Designing a minibinder for an ImmA/IrrE metallo-endopeptidase

A phenylalanine on a beta strand, with several arginines nearby, marks the site on this target, an ImmA/IrrE family metallo-endopeptidase from a Peptococcaceae bacterium.

Target sequence: MIQLHWAINRAFEVLEKYDLWDTYVGLRQLRMICDNQDVYYTTFPFRGRIRERYVRTSDDIKVLTVDRRALGDTAMHKHLIAHGLGHHFLHQGNHCHLHTLYLDKQEIEAEQFAAVLLVPPGVLRSEDSWTPKKIALRCRVPTNVAARRFRIMERVGM

Starting binder, a helical protein of 81 residues: DELEEYRELFEALLQLPPFSRRYKAFIAQIIAADDVDEIEDMLRYAARRDPEVKRQLREALRRYAEEHGDEIARELLREID

Modelled complex:
Amino acid sequence: MIQLHWAINRAFEVLEKYDLWDTYVGLRQLRMICDNQDVYYTTFPFRGRIRERYVRTSDDIKVLTVDRRALGDTAMHKHLIAHGLGHHFLHQGNHCHLHTLYLDKQEIEAEQFAAVLLVPPGVLRSEDSWTPKKIALRCRVPTNVAARRFRIMERVGM
Amino acid sequence: DELEEYRELFEALLQLPPFSRRYKAFIAQIIAADDVDEIEDMLRYAARRDPEVKRQLREALRRYAEEHGDEIARELLREID
Repeated sequence: MIQLHWAINRAFEVLEKYDLWDTYVGLRQLRMICDNQDVYYTTFPFRGRIRERYVRTSDDIKVLTVDRRALGDTAMHKHLIAHGLGHHFLHQGNHCHLHTLYLDKQEIEAEQFAAVLLVPPGVLRSEDSWTPKKIALRCRVPTNVAARRFRIMERVGM
Repeated sequence: DELEEYRELFEALLQLPPFSRRYKAFIAQIIAADDVDEIEDMLRYAARRDPEVKRQLREALRRYAEEHGDEIARELLREID
């Protein structure tokens, strides 16, 4: 029971910690979370399939590197930061990096975390009817993130 | 094998000056790289596009090469000049 919702519950805790439960979560809010968590935000023109990487060294240096090609697309940019913050909050002490071809447990958990962080429960409660398309437009998130958030709302009621 | 030699060098550099956040974050990214090609891309990027990191890295590599006789540090210093 608790393990099925672990990533979702952690995202709820983060939304409460930063007072974002019923607020639009944009790049400014995501960067503020990075700053507060002492996660160094930077960019790099990755090759191939790497979209972002979260690194935590043994010295507790924390770095979130976003693919520079994503900076022109606000929805994708937000998604990559939120996904990397998922690794930060869920997988502390682990060496993690994003590959679009891998759907292991940790990547699924980071995606669940990101979907909830970017689409808070209070925003969804503000209206009676949602579709994935409406979520994507209202919250400026990629279609796949919106679809995942919609399924989470159906499953857990929030 | 070559990847491990780079990792050992950059892990050592992580423990040494300079201590700026930007430089240390760059070193951390190098250590986390998946292969030598990625490391070389990061070094080339810093040399071309990040003069602060370039300067700090050259300073660190020069010091390390002098103190330890490290051939990899010496070669990298020549490549990022």

All structures and effects here are model predictions, untested by experiment. Every change is made in the binder, and each mutant is compared with the parent sequence, meaning the best design so far.

What does Ala28→Ile/Arg44→Leu do?

Result: Predicted binding is greatly reduced, and no reliable complex emerges. Ala28, in helix 2, lightly brushes target Val55, Thr57, Ile61 and Val63, so isoleucine may not fit. Any relief from removing Arg44, close to target Arg47, fails to compensate.

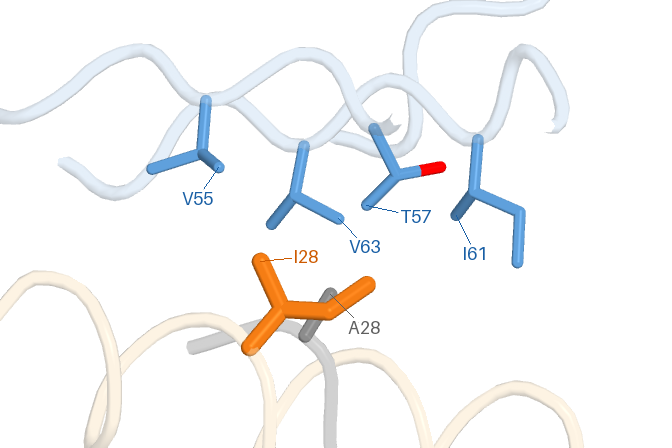
Ala28→Ile, with the old side chain gray, the new one orange, and target Val55, Thr57, Ile61 and Val63 blue. These views use one predicted model apiece and draw its polar contacts as dashes; the discussion ignores those that don't recur across predictions.

How does Arg21→Leu/Ala33→Glu fare?

Result: The pair is predicted to weaken binding sharply, leaving the binder's placement uncertain. Arg21 forms a salt bridge with target Asp38 and rests on target Tyr40. Leucine cannot keep that bridge, a plausible cost, though the new loop glutamate may also contribute.

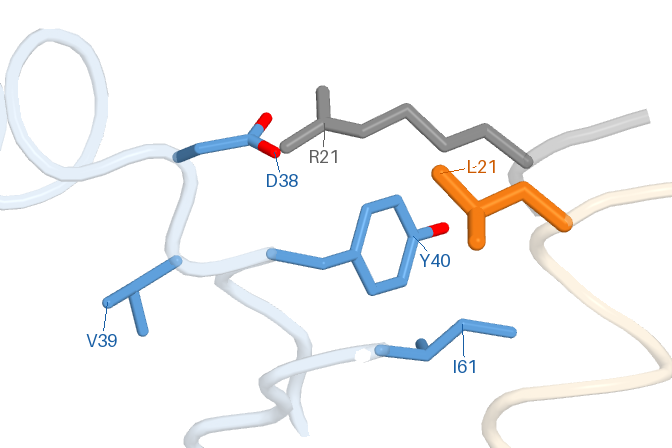
Arg21→Leu beside target Asp38, Val39, Tyr40 and Ile61.

What follows from Gln29→Met/Asp34→Glu?

Result: Predicted binding is improved, and both changes carry forward. Gln29 touches target Val63 and hydrogen-bonds to target Thr65, whereas methionine lies against target Phe44 and Thr65. Its flexible, nonpolar chain probably suits the aromatic ring. Loop residue 34 keeps its salt bridge to target Arg53.

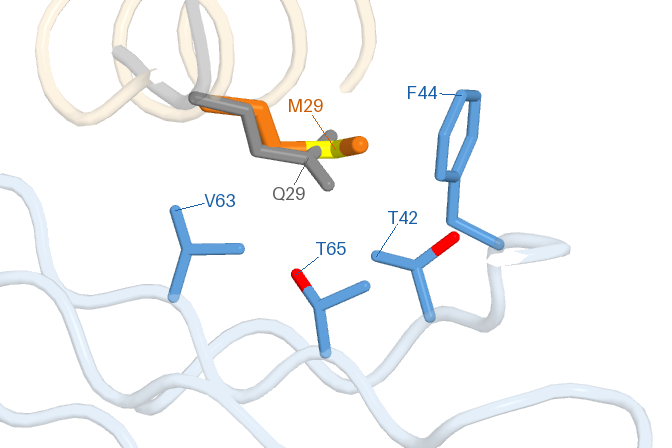
Gln29→Met among target Thr42, Phe44, Val63 and Thr65.

What happens with Arg21→Ser/Asp41→Glu?

Result: This mutant is expected to reduce affinity. Serine gives up the arginine's contacts with target Asp38 and Tyr40, while Glu41 preserves the bridge to target Arg47 and adds packing. Position 21 is therefore the likelier cause.

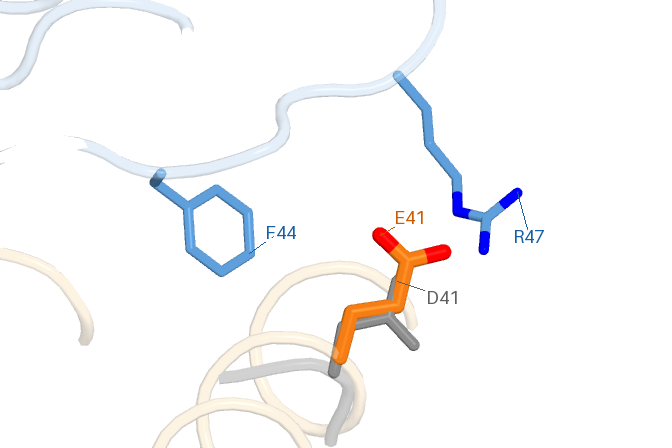
Asp41→Glu near target Phe44 and Arg47.

How does Gln15→Lys/Ala32→Gly compare?

Result: It is predicted to strengthen binding and becomes the parent sequence. Residue 32 trades packing against target Val55 for a backbone hydrogen bond to target Arg53, and binder Ala28 settles against target Ile61. Glycine may let helix 2 approach more closely. Lys15 loses the glutamine's hydrogen bond to target Asp59 but brings a complementary charge nearby, so either change could help.

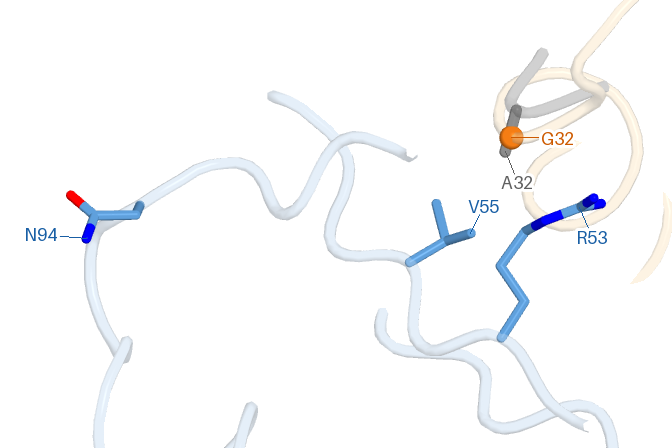
Ala32→Gly with target Arg53, Val55 and Asn94.

What is the effect of Leu14→Gln/Gly32→Asp?

Result: Predicted binding is much reduced. Leu14, in helix 1, covers target Thr57 and Ile61, while polar glutamine only grazes the threonine. Asp32 replaces the backbone hydrogen bond with a salt bridge to target Arg53 and reaches target Val55 and Asn94, but these additions apparently cannot offset the losses.

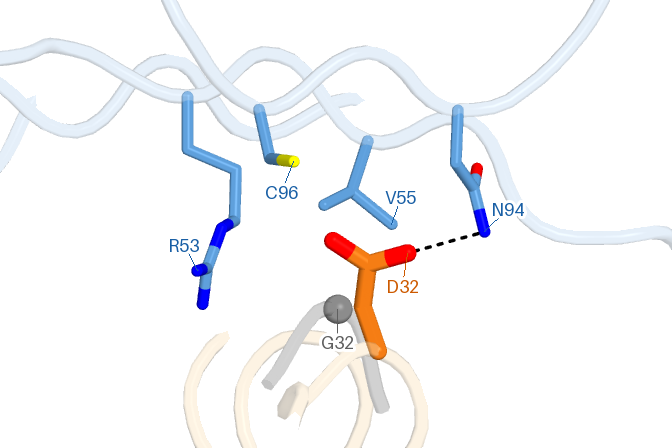
Gly32→Asp with target Arg53, Val55, Asn94 and Cys96.

What about Met29→Tyr/Met42→Phe?

Result: The changes are expected to reduce affinity greatly, and the model finds no dependable binding arrangement. Both methionines press against target Phe44 in the parent sequence, and two rigid rings may crowd a space that flexible chains can share.

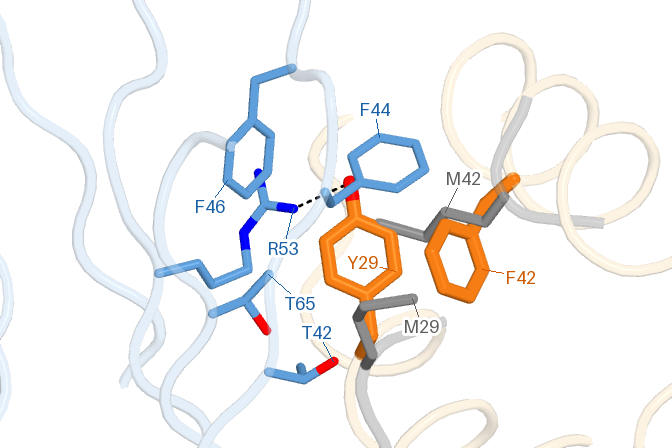
Met29→Tyr/Met42→Phe around target Phe44, Phe46 and Thr65.

Does Met29→Ile/Tyr45→Lys alter binding?

Result: Predicted binding is strongly reduced. Isoleucine meets target Val63 instead of Phe44 and Thr65. In helix 3, Lys45 still touches target Phe44 and bonds to the backbone of target Pro45, but loses the tyrosine's packing and hydrogen bond with target Arg68. Binder Asp41 also loses its salt bridge, suggesting a wider disturbance.

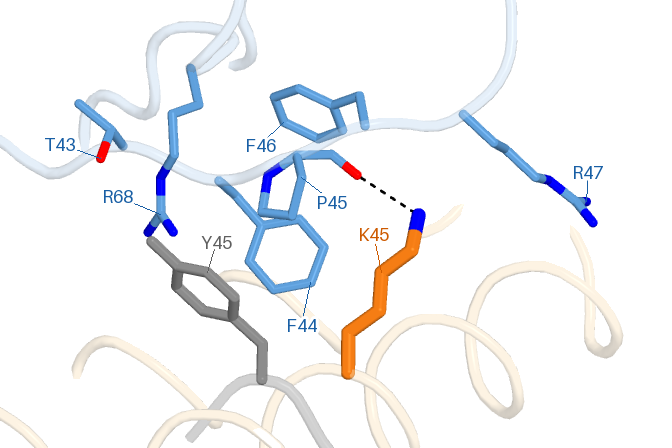
Tyr45→Lys beside target Phe44, Pro45, Arg47 and Arg68.

What comes of Leu14→Phe/Asp41→Gly?

Result: This mutant is predicted to weaken binding severely and cannot be placed with confidence. Glycine removes the acid that pairs with target Arg47 and may loosen helix 3. Phenylalanine may also be too bulky for the leucine's seat on target Thr57 and Ile61.

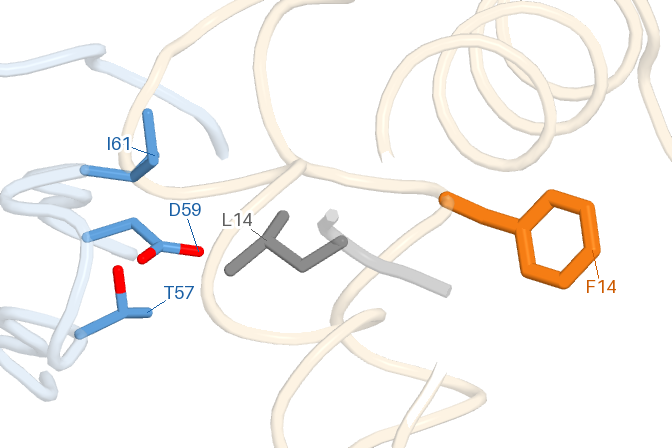
Leu14→Phe, overlaid on the earlier design's pose, with target Thr57, Asp59 and Ile61.

How does Ala25→Phe/Gly32→Tyr perform?

Result: Expected affinity is greatly reduced. Phe25 extends beyond target Tyr40 to Ile61 and Val63, and Tyr32 meets target Val55. However, the glycine's backbone bond disappears, and binder Leu14, Arg21 and Ala28 all lose packing. The rings may prop the binder away from the strands.

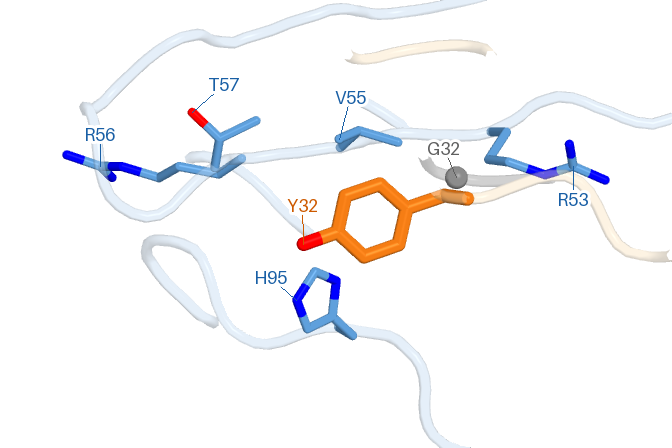
Gly32→Tyr near target Arg53, Val55, Thr57 and His95.

What does Tyr45→Arg/Arg49→Tyr do?

Result: Predicted binding is essentially unchanged, so the parent sequence stays. Arg45 keeps contact with target Phe44 but loses target Arg68 and sits near the like charge of target Arg47. Tyr49 removes a positive charge near target Arg68 and lies against target Thr42 and Phe44. Gains and losses may cancel.

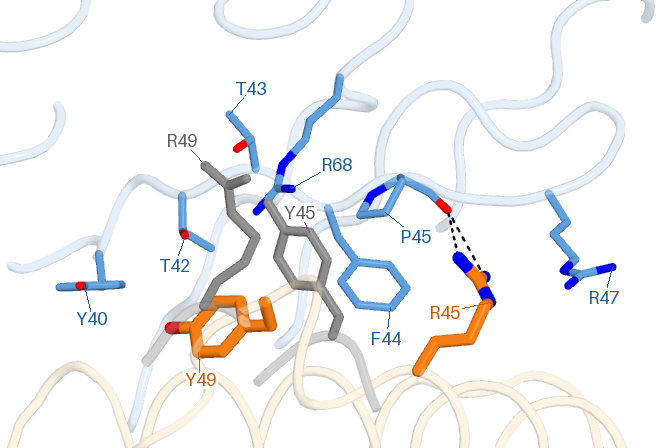
Tyr45→Arg/Arg49→Tyr with target Thr42, Phe44, Arg47 and Arg68.

And what of Tyr45→Leu/Arg49→Ser?

Result: Expected affinity is about the same, and neither change is kept. Leucine retains packing with target Phe44 and Arg68 without the hydrogen bond. Serine makes no lasting contact, but removing the repulsion between Arg49 and target Arg68 may repay that loss.

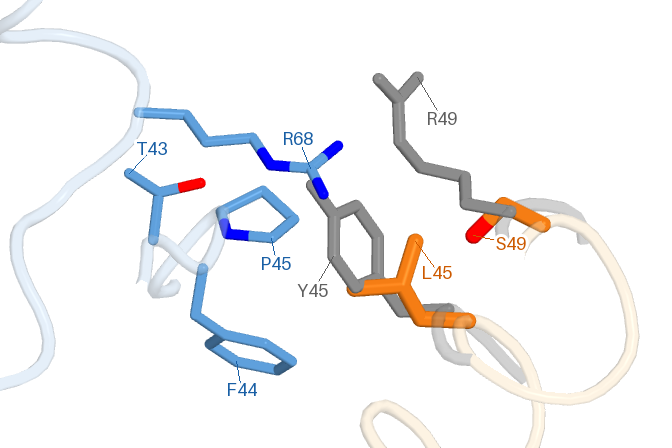
Tyr45→Leu/Arg49→Ser with target Phe44, Pro45 and Arg68.

What happens with Leu14→Phe/Glu38→Asp?

Result: Predicted binding is sharply reduced. Phe14 still touches target Thr57 and Ile61, and Asp38 bridges to target Arg51 as well as Arg53. Binder Arg22 and Ala28 lose their packing, but the contacts do not readily explain so large a drop.

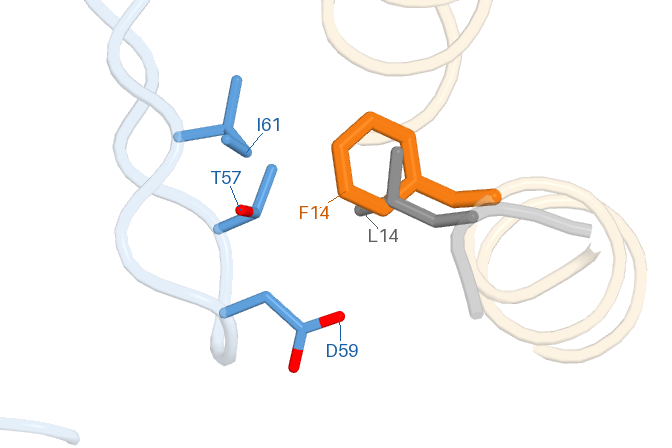
Leu14→Phe beside target Thr57, Asp59 and Ile61.

How does Ala28→Asp/Tyr45→Ala fare?

Result: It is expected to reduce affinity greatly, with no trustworthy bound structure. Aspartate puts a charge where alanine meets nonpolar target Ile61, while Ala45 lacks the ring that spans target Phe44, Pro45 and Arg68. Either could be costly.

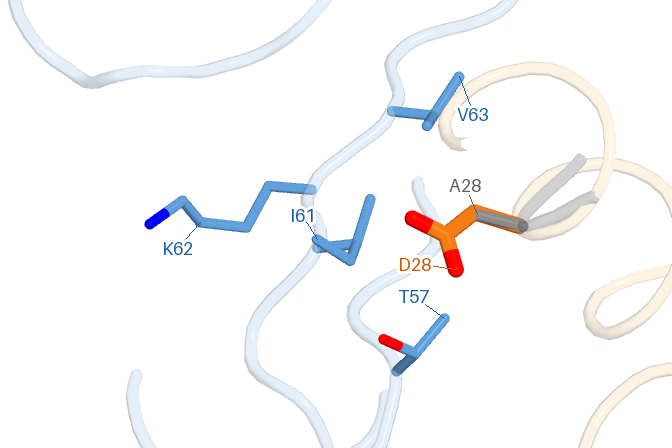
Ala28→Asp, overlaid on the earlier design's pose, with target Thr57, Ile61 and Val63.

What is the effect of Leu14→Gly/Met29→Glu?

Result: The pair is predicted to weaken binding markedly. Glycine abandons target Thr57 and Ile61, and glutamate leaves target Phe44 and only skims the neighboring strands. Losing two hydrophobic contacts at once is the likely explanation.

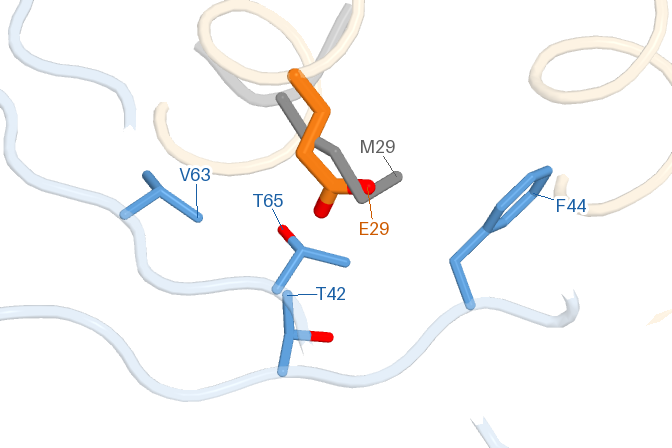
Met29→Glu among target Thr42, Phe44, Val63 and Thr65.

Does Lys24→Glu/Glu38→Asp make a difference?

Result: Predicted binding is greatly reduced, and the binder's position is unresolved. Lys24 lies along target Ile61, and glutamate there may be repelled by nearby target Asp59. Shortening Glu38, a partner of target Arg53, could also matter.

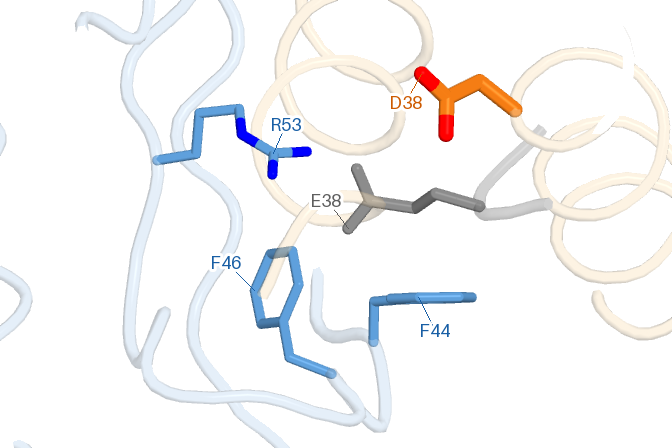
Glu38→Asp, overlaid on the earlier design's pose, with target Phe44, Phe46 and Arg53.

What follows from Arg22→Lys/Gly32→Arg?

Result: Expected affinity is much reduced. Lys22 preserves contact with target Tyr40. Arg32 touches target Val55 but forfeits the backbone bond to target Arg53, and binder Ala28 leaves target Ile61. Aspartate and tyrosine at 32 accompany the same losses, which suggests a problem of size more than charge.

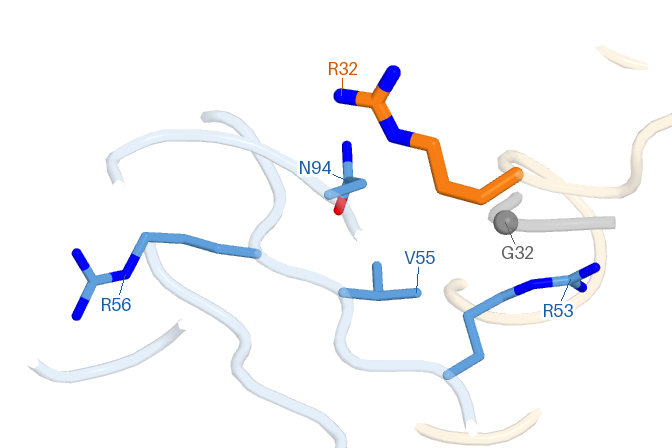
Gly32→Arg near target Arg53, Val55, Arg56 and Asn94.

How does Lys24→Arg/Glu59→Asp compare?

Result: It is expected to enhance affinity, and both changes are kept. Arg24 rests on target Ile61 as lysine does, perhaps offering a broader surface, while binder residue 59, in helix 4, makes no sustained contact in either form. Binder Glu34 gains a bridge to target Arg51, but that also appears in poorer mutants, so the contacts leave the gain unexplained.

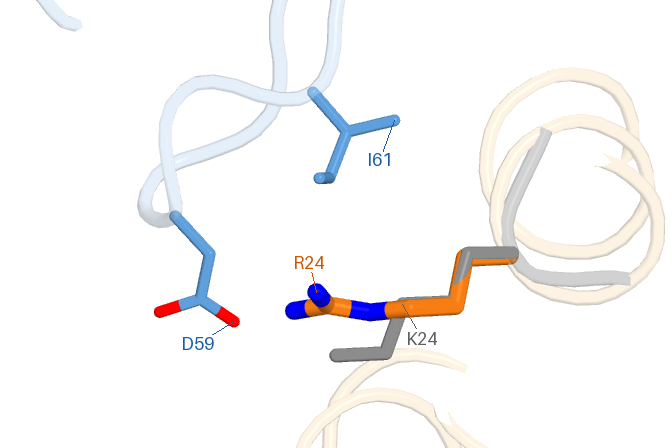
Lys24→Arg beside target Asp59 and Ile61.

What does Ile31→Ser/Tyr45→Phe do?

Result: Predicted binding is strongly reduced. Phenylalanine keeps the tyrosine's packing but cannot hydrogen-bond to target Arg68. Residue 31 hardly meets the target either way, yet binder Met29 loses target Phe44, and binder Glu11 and Glu34 each lose a polar contact. Since the Leu45 mutant does without that hydrogen bond, serine may be unsettling helix 2, though neither change is tested alone.

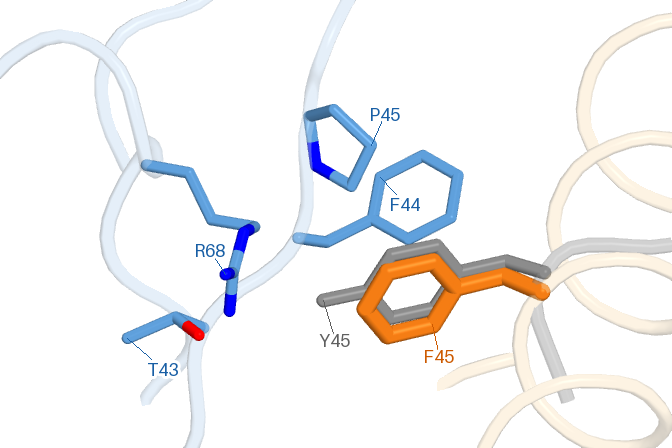
Tyr45→Phe with target Thr43, Phe44, Pro45 and Arg68.

The best design overall carries Gln15→Lys/Lys24→Arg/Gln29→Met/Ala32→Gly/Asp34→Glu/Glu59→Asp. Its predicted binding is greatly improved over the start, and its interface is modelled with confidence.

Final sequence: DELEEYRELFEALLKLPPFSRRYRAFIAMIIGAEDVDEIEDMLRYAARRDPEVKRQLRDALRRYAEEHGDEIARELLREID

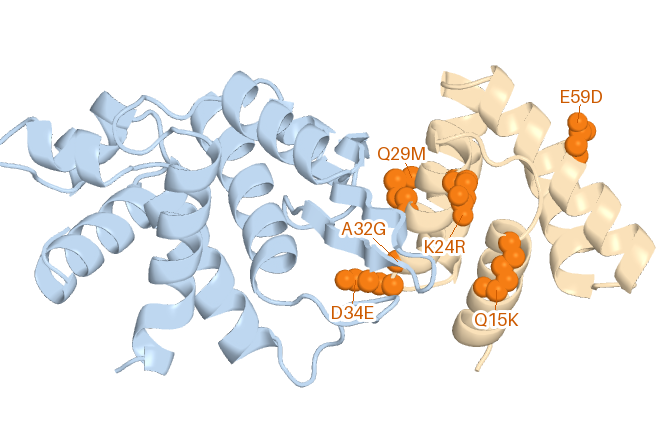
The final complex, with the target pale blue, the binder pale orange, and side chains that differ from the start as orange spheres.

The predictions favor a binder that lays moderately sized nonpolar side chains across the target's strands, although paired changes make each individual preference an inference. Leu14 covers target Thr57 and Ile61, Met29 and Met42 share target Phe44, and Tyr45 spans target Phe44, Pro45 and Arg68. Leucine or arginine can serve at 45 in mutants that also replace Arg49. Helix 2 does best with a low profile at Ala25, Ala28 and especially Gly32, whose backbone reaches target Arg53.

Around this center, the predictions favor complementary charges. Binder Lys15 and Arg21 pair with target Asp59 and Asp38 in the final model, and a long, positive side chain at 24 rests on target Ile61. Binder Glu34, Glu38 and Asp41 face the target's cluster of Arg47, Arg51 and Arg53. The models disfavor mutants that add bulk at binder positions 25, 28 or 32, put aromatic rings at 14, 29 or 42, make the nonpolar contacts polar, remove Arg21 or shorten Glu38.